# Shaping a minibinder against a DUF6879 protein

The target was a DUF6879 domain-containing protein from Actinomycetota, possibly a single domain of the full protein.

Target sequence: MTQSVPDFAALLRSAEHSACHLEMRDSYMDDPVFADWRAGKPVDRPEAYQLPHEYQEWASLVRETVARGVVMRRARIVSEPVTDYIRWEHAITERHNVALGERVRWLPRRLASDLALPGNDLWLIDERRVLFHWFTGDGEWAGHEFNEDPATVKMVTTAFEAVWDRGIPHSEYVT

Starting design, a 68-residue minibinder: MKKAKEQLNRFGFQAYKYGDFLIFINKPEKNYVVWDKKTGEYLTYDFNVDDEDSLDKVLDALDEYAAQ

The two are predicted to dock like this:
Amino acid sequence: MTQSVPDFAALLRSAEHSACHLEMRDSYMDDPVFADWRAGKPVDRPEAYQLPHEYQEWASLVRETVARGVVMRRARIVSEPVTDYIRWEHAITERHNVALGERVRWLPRRLASDLALPGNDLWLIDERRVLFHWFTGDGEWAGHEFNEDPATVKMVTTAFEAVWDRGIPHSEYVT
Amino acid sequence: MKKAKEQLNRFGFQAYKYGDFLIFINKPEKNYVVWDKKTGEYLTYDFNVDDEDSLDKVLDALDEYAAQ
């Protein structure tokens, strides 16, 4: 069964108040910047490393979203010791999330034992609409689902806020 | 018939996987940018992404590139 990929840019542009992202995996899709980081290139330093074109599309979208007054928050639950993937994500978070206007917090999974969490990574838009992303065990994107059921939205909202309140601001989290 | 697997890039935008290639859409230029995982190189293919057969043309070009 083939699903069309979601139009993520349109989803984020539809946000009027908030866009929250909950990430709960220790690894995701292959990325050329991750490969360069593993090879020792200084991917976090703008003067020394030029980002691929797709990173500029992200930056434009985030800047325009925040400029409209939308609060963007990203919460990452991670297993410690972190994977190379998460170490790389942490190394670029200032350049590619915080500097663009996202608020980012990290929660070590050992501190999440008593949280009721959704089963899949997600975006929550305006506390009204959820986009779930499914991944294979190896981190490949495997599909998505939109969900506006009030009970699901309430569960996701509660979970996101619980993770956020317990999470460590990016400026204070060390891998 | 050869087929690319639909994927997302790390930001959630449309991408494709074809063997050791990741195929990205470059929206400003309306063309394709391809990352070759084996060599670490980028390839650019100027097939208009709005054309129905453009992805097939990219795959043909990648097969030719990989045969060298």

All structures were models, and computation alone decided whether a change strengthened, weakened or maintained binding.

The binder met the target with five strands and their connecting loops. Its first strand ran beside target Val5 and Trp141, while binder Phe11 and Phe13 rested on the helix carrying target Trp58. Binder Phe24, Trp35 and Tyr42 gathered around target Pro32, and several basic side chains paired with acidic ones on the target.

Each variant was compared with the parent sequence, meaning the best design up to that point.

## The central phenylalanines and the first strand

Relative to the parent sequence, F11L/F24M was predicted to be highly detrimental to binding. Binder Phe11, in a loop, had packed against target Glu54, Tyr55 and Trp58, and Phe24, in the third strand, against target Pro32 and Glu54. The variant could not be placed reliably on the target. Leucine and methionine are hydrophobic but lack a broad, flat ring, which may have mattered at either site. The parent was kept.

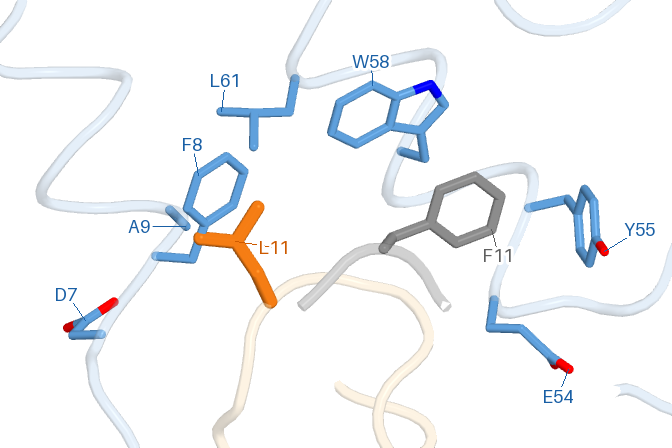
F11L, with the variant laid onto the earlier pose near target Glu54, Tyr55 and Trp58; the old side chain is gray, the new one orange and target residues blue. These views use one predicted model apiece and draw its polar contacts as dashes; the discussion ignores those that don't recur across predictions.

With L8I, the binder appeared in the model to bind more tightly. Leu8, in the first strand, had lain against target Val5 and Trp141. Isoleucine kept these neighbors and also reached target Met29, although binder Lys27 lost its salt bridge to target Glu57. Isoleucine branches close to the backbone and favors strands, so it plausibly fitted this hydrophobic patch better at the same volume. L8I was carried forward.

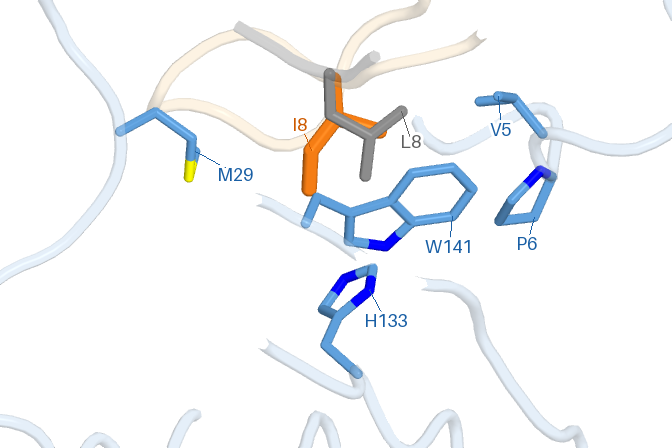
L8I among target Val5, Met29 and Trp141.

For E6M/S54E, the predicted binding outlook was negative. Binder Glu6, in the first strand, had only grazed the target in this parent, whereas methionine settled against target Ser4 and Val5. Position 54, in the binder's helix, made no lasting contact as serine or glutamate. Binder Phe24 also slipped off target Glu54. The added packing evidently did not offset the costs of the pair, and both replacements were dropped.

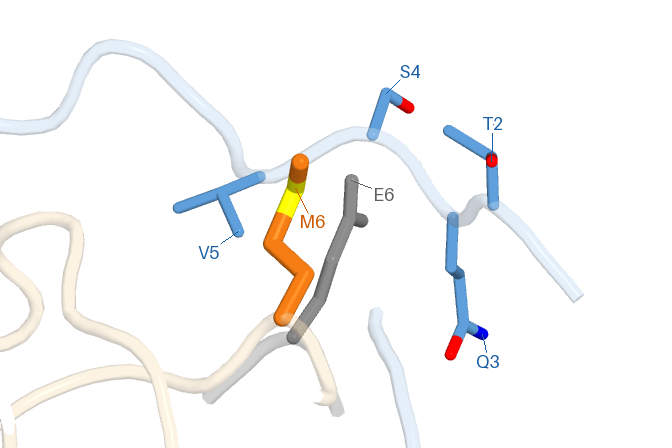
E6M beside target Thr2, Ser4 and Val5.

Q7L was assessed computationally, and the call was strongly unfavorable. Binder Gln7 had packed on target Trp141 and hydrogen-bonded to its backbone. With leucine, no dependable pose emerged. A hydrocarbon side chain cannot replace an amide's hydrogen bonding, so the first strand may have lost an anchor. Gln7 stayed.

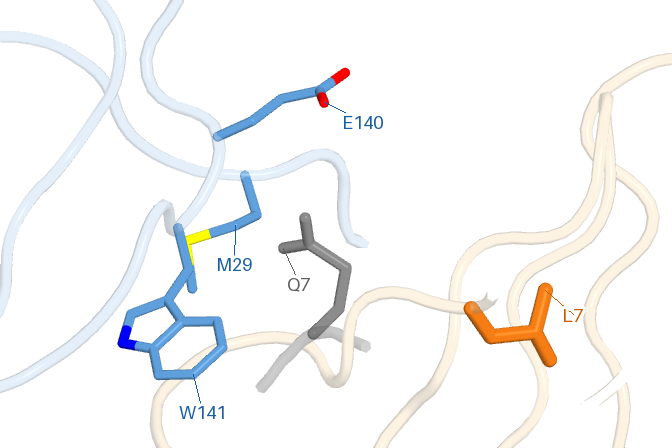
Q7L, with the variant laid onto the earlier pose near target Met29, Glu140 and Trp141.

## Across the sheet toward target His53

Y16T was likely, by the prediction, to be very damaging to binding. Neither tyrosine nor threonine at this second-strand position held a steady contact with the target, so the contacts did not explain the result. The large ring may have supported the binder's own fold. Tyr16 was retained.

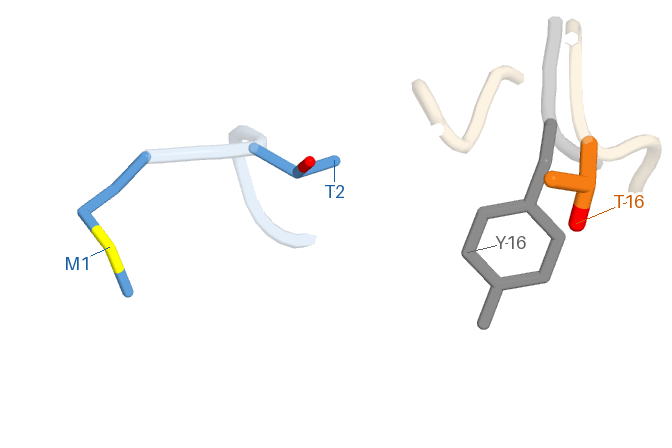
Y16T with target Met1 and Thr2.

With V33T, modelled binding appeared tighter. Val33, in the binder's fourth strand, had no stable partner on the target. Threonine packed against target His53 and hydrogen-bonded to it, while binder Phe24 lost contact with target Glu54. Threonine has nearly the shape of valine but trades a methyl for a hydroxyl, which probably let it engage the histidine without disturbing the strand. V33T joined L8I in the parent sequence.

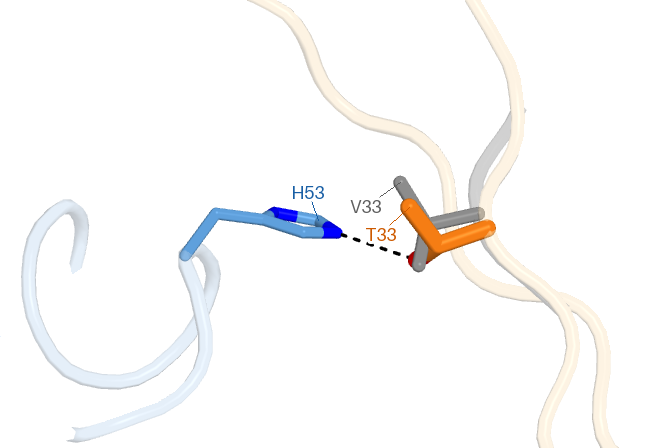
V33T next to target His53.

The computed outlook for F24Y was neutral. Binder Phe24 had packed on target Pro32, while tyrosine only brushed that residue and its surroundings. Elsewhere, binder Tyr42 gained packing on target Pro52, and Lys27 lost a backbone hydrogen bond with target Glu57. The added hydroxyl seemed tolerated but found no firm partner, and Phe24 remained.

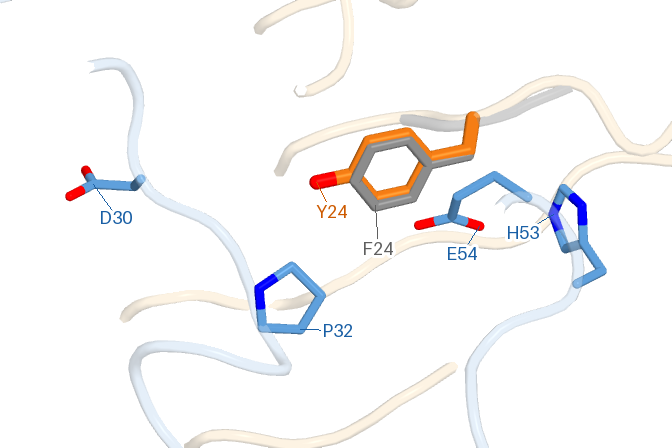
F24Y near target Asp30, Pro32, His53 and Glu54.

When I25T was evaluated, the prediction was unfavorable. Both isoleucine and threonine at this third-strand position merely skimmed target His53 and Glu57. Binder Gln7, Phe24 and Tyr42 gained some packing, but Leu22 left target Asp30 and Lys27 lost its hydrogen bond with target Glu57. The effect was probably indirect, with a smaller, more polar residue perhaps supporting the sheet less well. The parent was unchanged.

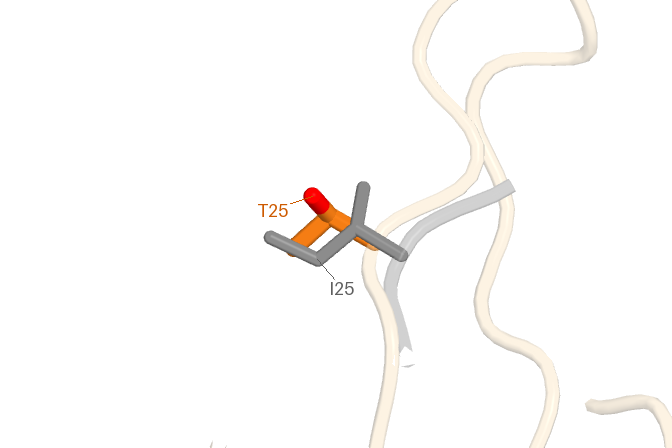
I25T, with no target residue close enough to be drawn.

## The patches around target Val5 and Pro32

Compared with the parent sequence, I8F was expected to weaken binding greatly. Like isoleucine, the phenylalanine touched target Val5 and Trp141, but it exchanged target Met29 for Pro6. Despite some new packing elsewhere, binder Phe13 lost contact with the target's Phe8. A rigid ring seemed to sit differently in this patch, missing Met29 and unsettling its neighbors. Ile8 was kept.

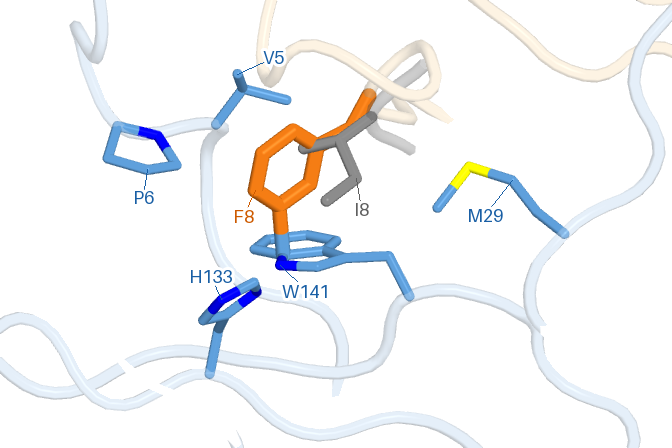
I8F among target Val5, Pro6, Met29 and Trp141.

With A15S/Y42F, the binder was predicted to hold the target more tightly. Position 15, in the second strand, had no persistent target contact before or after. In the fifth strand, Tyr42 had packed on target Pro32, and phenylalanine reached Pro52 as well. Binder Arg10, Lys27 and Trp35 each gave up some contact. Aromatic faces suit proline rings, but the replacements arrived together, so neither could be credited alone. Both were carried forward.

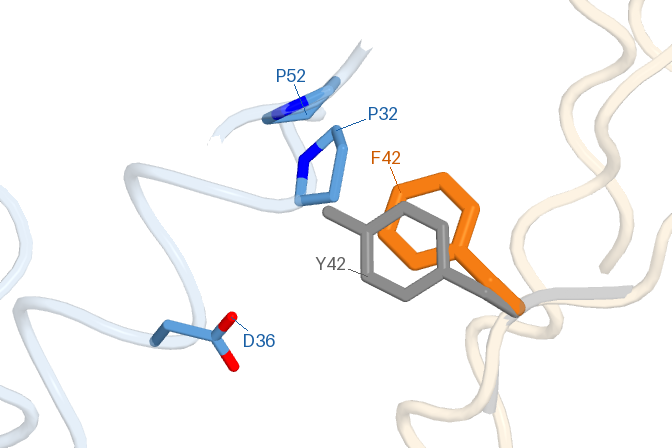
Y42F near target Pro32, Asp36 and Pro52.

## Polar and charged contacts

For N26A, the modelled outlook was negative. Alanine still packed on target His53, as the binder's third-strand Asn26 had. However, binder Thr33 lost both its hydrogen bond and its packing with that histidine, and binder Pro28 came away from target Glu57. New packing by Glu6, Ile8 and Arg10 did not compensate. Asparagine may have helped hold His53 and Thr33 together, and it was retained.

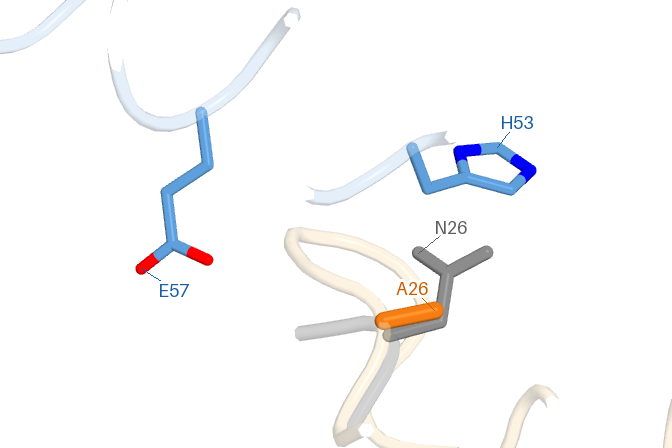
N26A beside target His53 and Glu57.

The computed call on K5E/L22P was unfavorable. Binder Lys5 had formed a salt bridge with target Glu140, and Leu22 had packed on target Asp30. Neither new residue kept a steady contact. Glutamate brought a like charge toward Glu140, while proline, lacking a backbone NH, suits most strand positions poorly. Either could have caused the decline, and the variant was set aside.

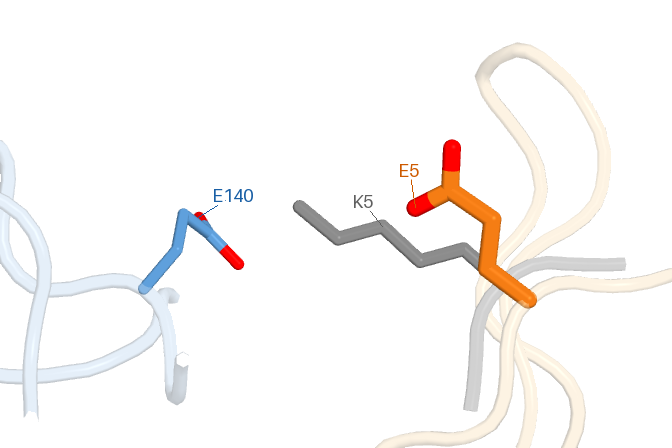
K5E near target Glu140.

R10Q/F11I was likely, according to the model, to be severely detrimental. Binder Arg10 had packed on target Trp88 and formed a salt bridge with Glu89, albeit near the positive charge of target Arg76. Glutamine instead hydrogen-bonded to target Tyr85 and Glu89, made a backbone hydrogen bond with His21 and packed on Tyr28. Ile11 kept target Trp58 and met His96, but lost Phe11's contacts with Glu54 and Tyr55.

The binder's first strand also shifted, losing Lys5's salt bridge and the hydrogen bonds of Glu6 and Gln7 while forming other contacts. This suggested a less favorable seating, in which new hydrogen bonds did not repay the lost charge pairing and ring packing. The parent stood.

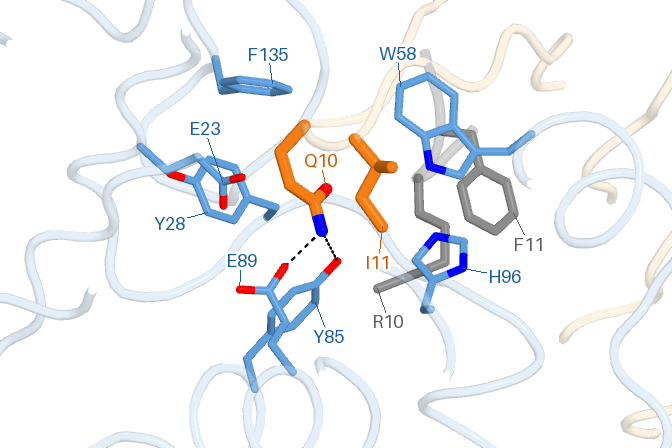
R10Q/F11I, with the old binder laid onto the new pose near target Tyr28, Trp58, Tyr85, Glu89 and His96.

## Hydrophobic packing along the strands

With Q7M/I8W, predicted binding was weaker. Binder Met7 packed on target Trp141 but lacked Gln7's hydrogen bond to its backbone. Binder Trp8 kept target Val5 and Trp141, spread onto Pro6, Phe8, Leu131 and His133, and hydrogen-bonded to the Pro6 backbone. Like phenylalanine before it, though, it lost Met29. The pair fared less badly than Q7L or I8F alone, so bulk could not be the whole explanation. Broader contact still brought no gain, and neither replacement was adopted.

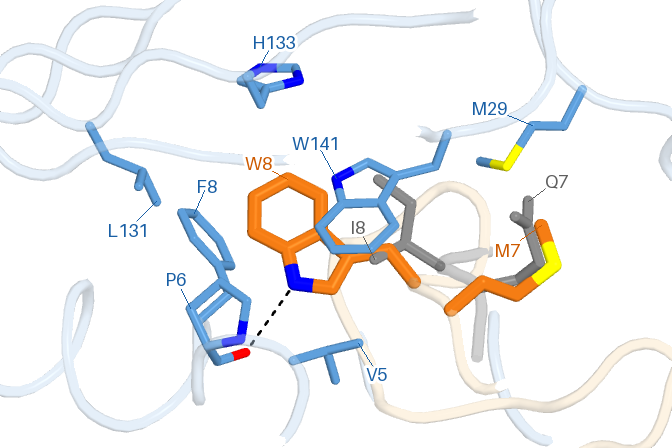
Q7M/I8W among target Val5, Pro6, Phe8, Met29, His133 and Trp141.

The outlook calculated for F13Q was negative. Phe13, in the binder's second strand, had nestled against target Phe8, Glu57, Trp58 and Leu61. Glutamine made only glancing contacts, and binder Glu6 lost its hydrogen bond to the backbone of target Val5. A flexible, polar amide was probably a poor match for this largely hydrophobic surface. Phe13 stayed.

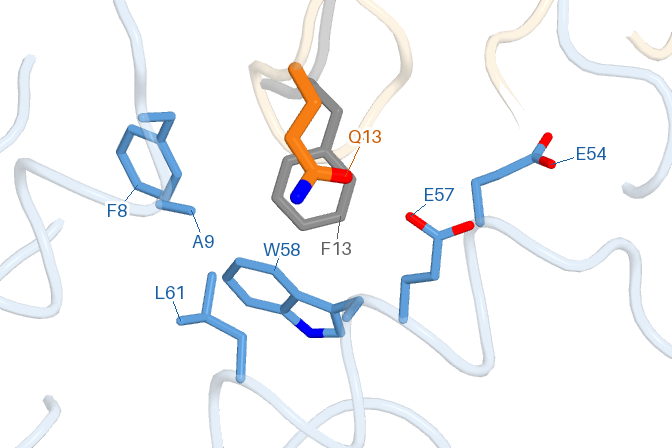
F13Q near target Phe8, Glu57, Trp58 and Leu61.

F42V was evaluated for its effect on binding, and the predicted effect was neutral. Valine gave up the ring's packing on target Pro32 and Pro52, while binder Arg10, Lys27 and Trp35 regained the contacts lost with A15S/Y42F. Either these compensated or the ring contributed little, which cautioned against attributing the earlier gain to Pro52 packing. The parent was kept.

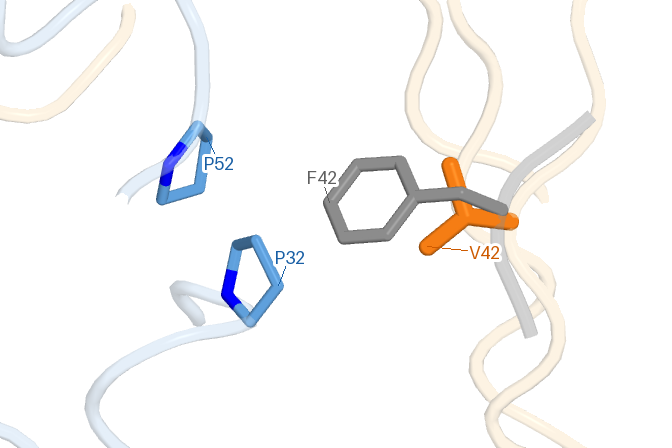
F42V beside target Pro32 and Pro52.

## What the target asks of a binder

The best design combined L8I, A15S, V33T and Y42F. It was predicted to bind far better than the starting design, with a confidently modelled interface.

Final sequence: MKKAKEQINRFGFQSYKYGDFLIFINKPEKNYTVWDKKTGEFLTYDFNVDDEDSLDKVLDALDEYAAQ

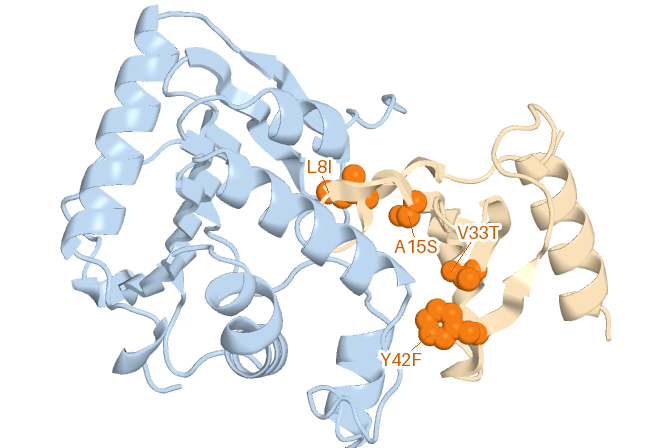
The whole final complex, with the target pale blue, the binder pale orange and side chains that differ from the start as orange spheres.

Along the binder's first strand, the predictions favored Gln7, hydrogen-bonded to the backbone of target Trp141, and a compact, branched Ile8 against target Val5, Met29 and Trp141. Around target Trp58 they favored aromatic rings at binder positions 11 and 13, although only Phe13 was tested alone. Target His53 was best served by the small polar pair Thr33 and Asn26. Binder Lys5 and Arg10, facing target Glu140 and Glu89, also seemed worth keeping, on the evidence of paired replacements.

Near target Pro32 there was more freedom: position 24 accepted phenylalanine or tyrosine, and position 42 phenylalanine or valine. The predictions argued against hydrophobic replacements at 7, rings at 8, a polar amide at 13 and proline in the third strand, the last tested only in a pair. They also disfavored shrinking Tyr16 or Ile25 to threonine, even though neither made firm contact with the target.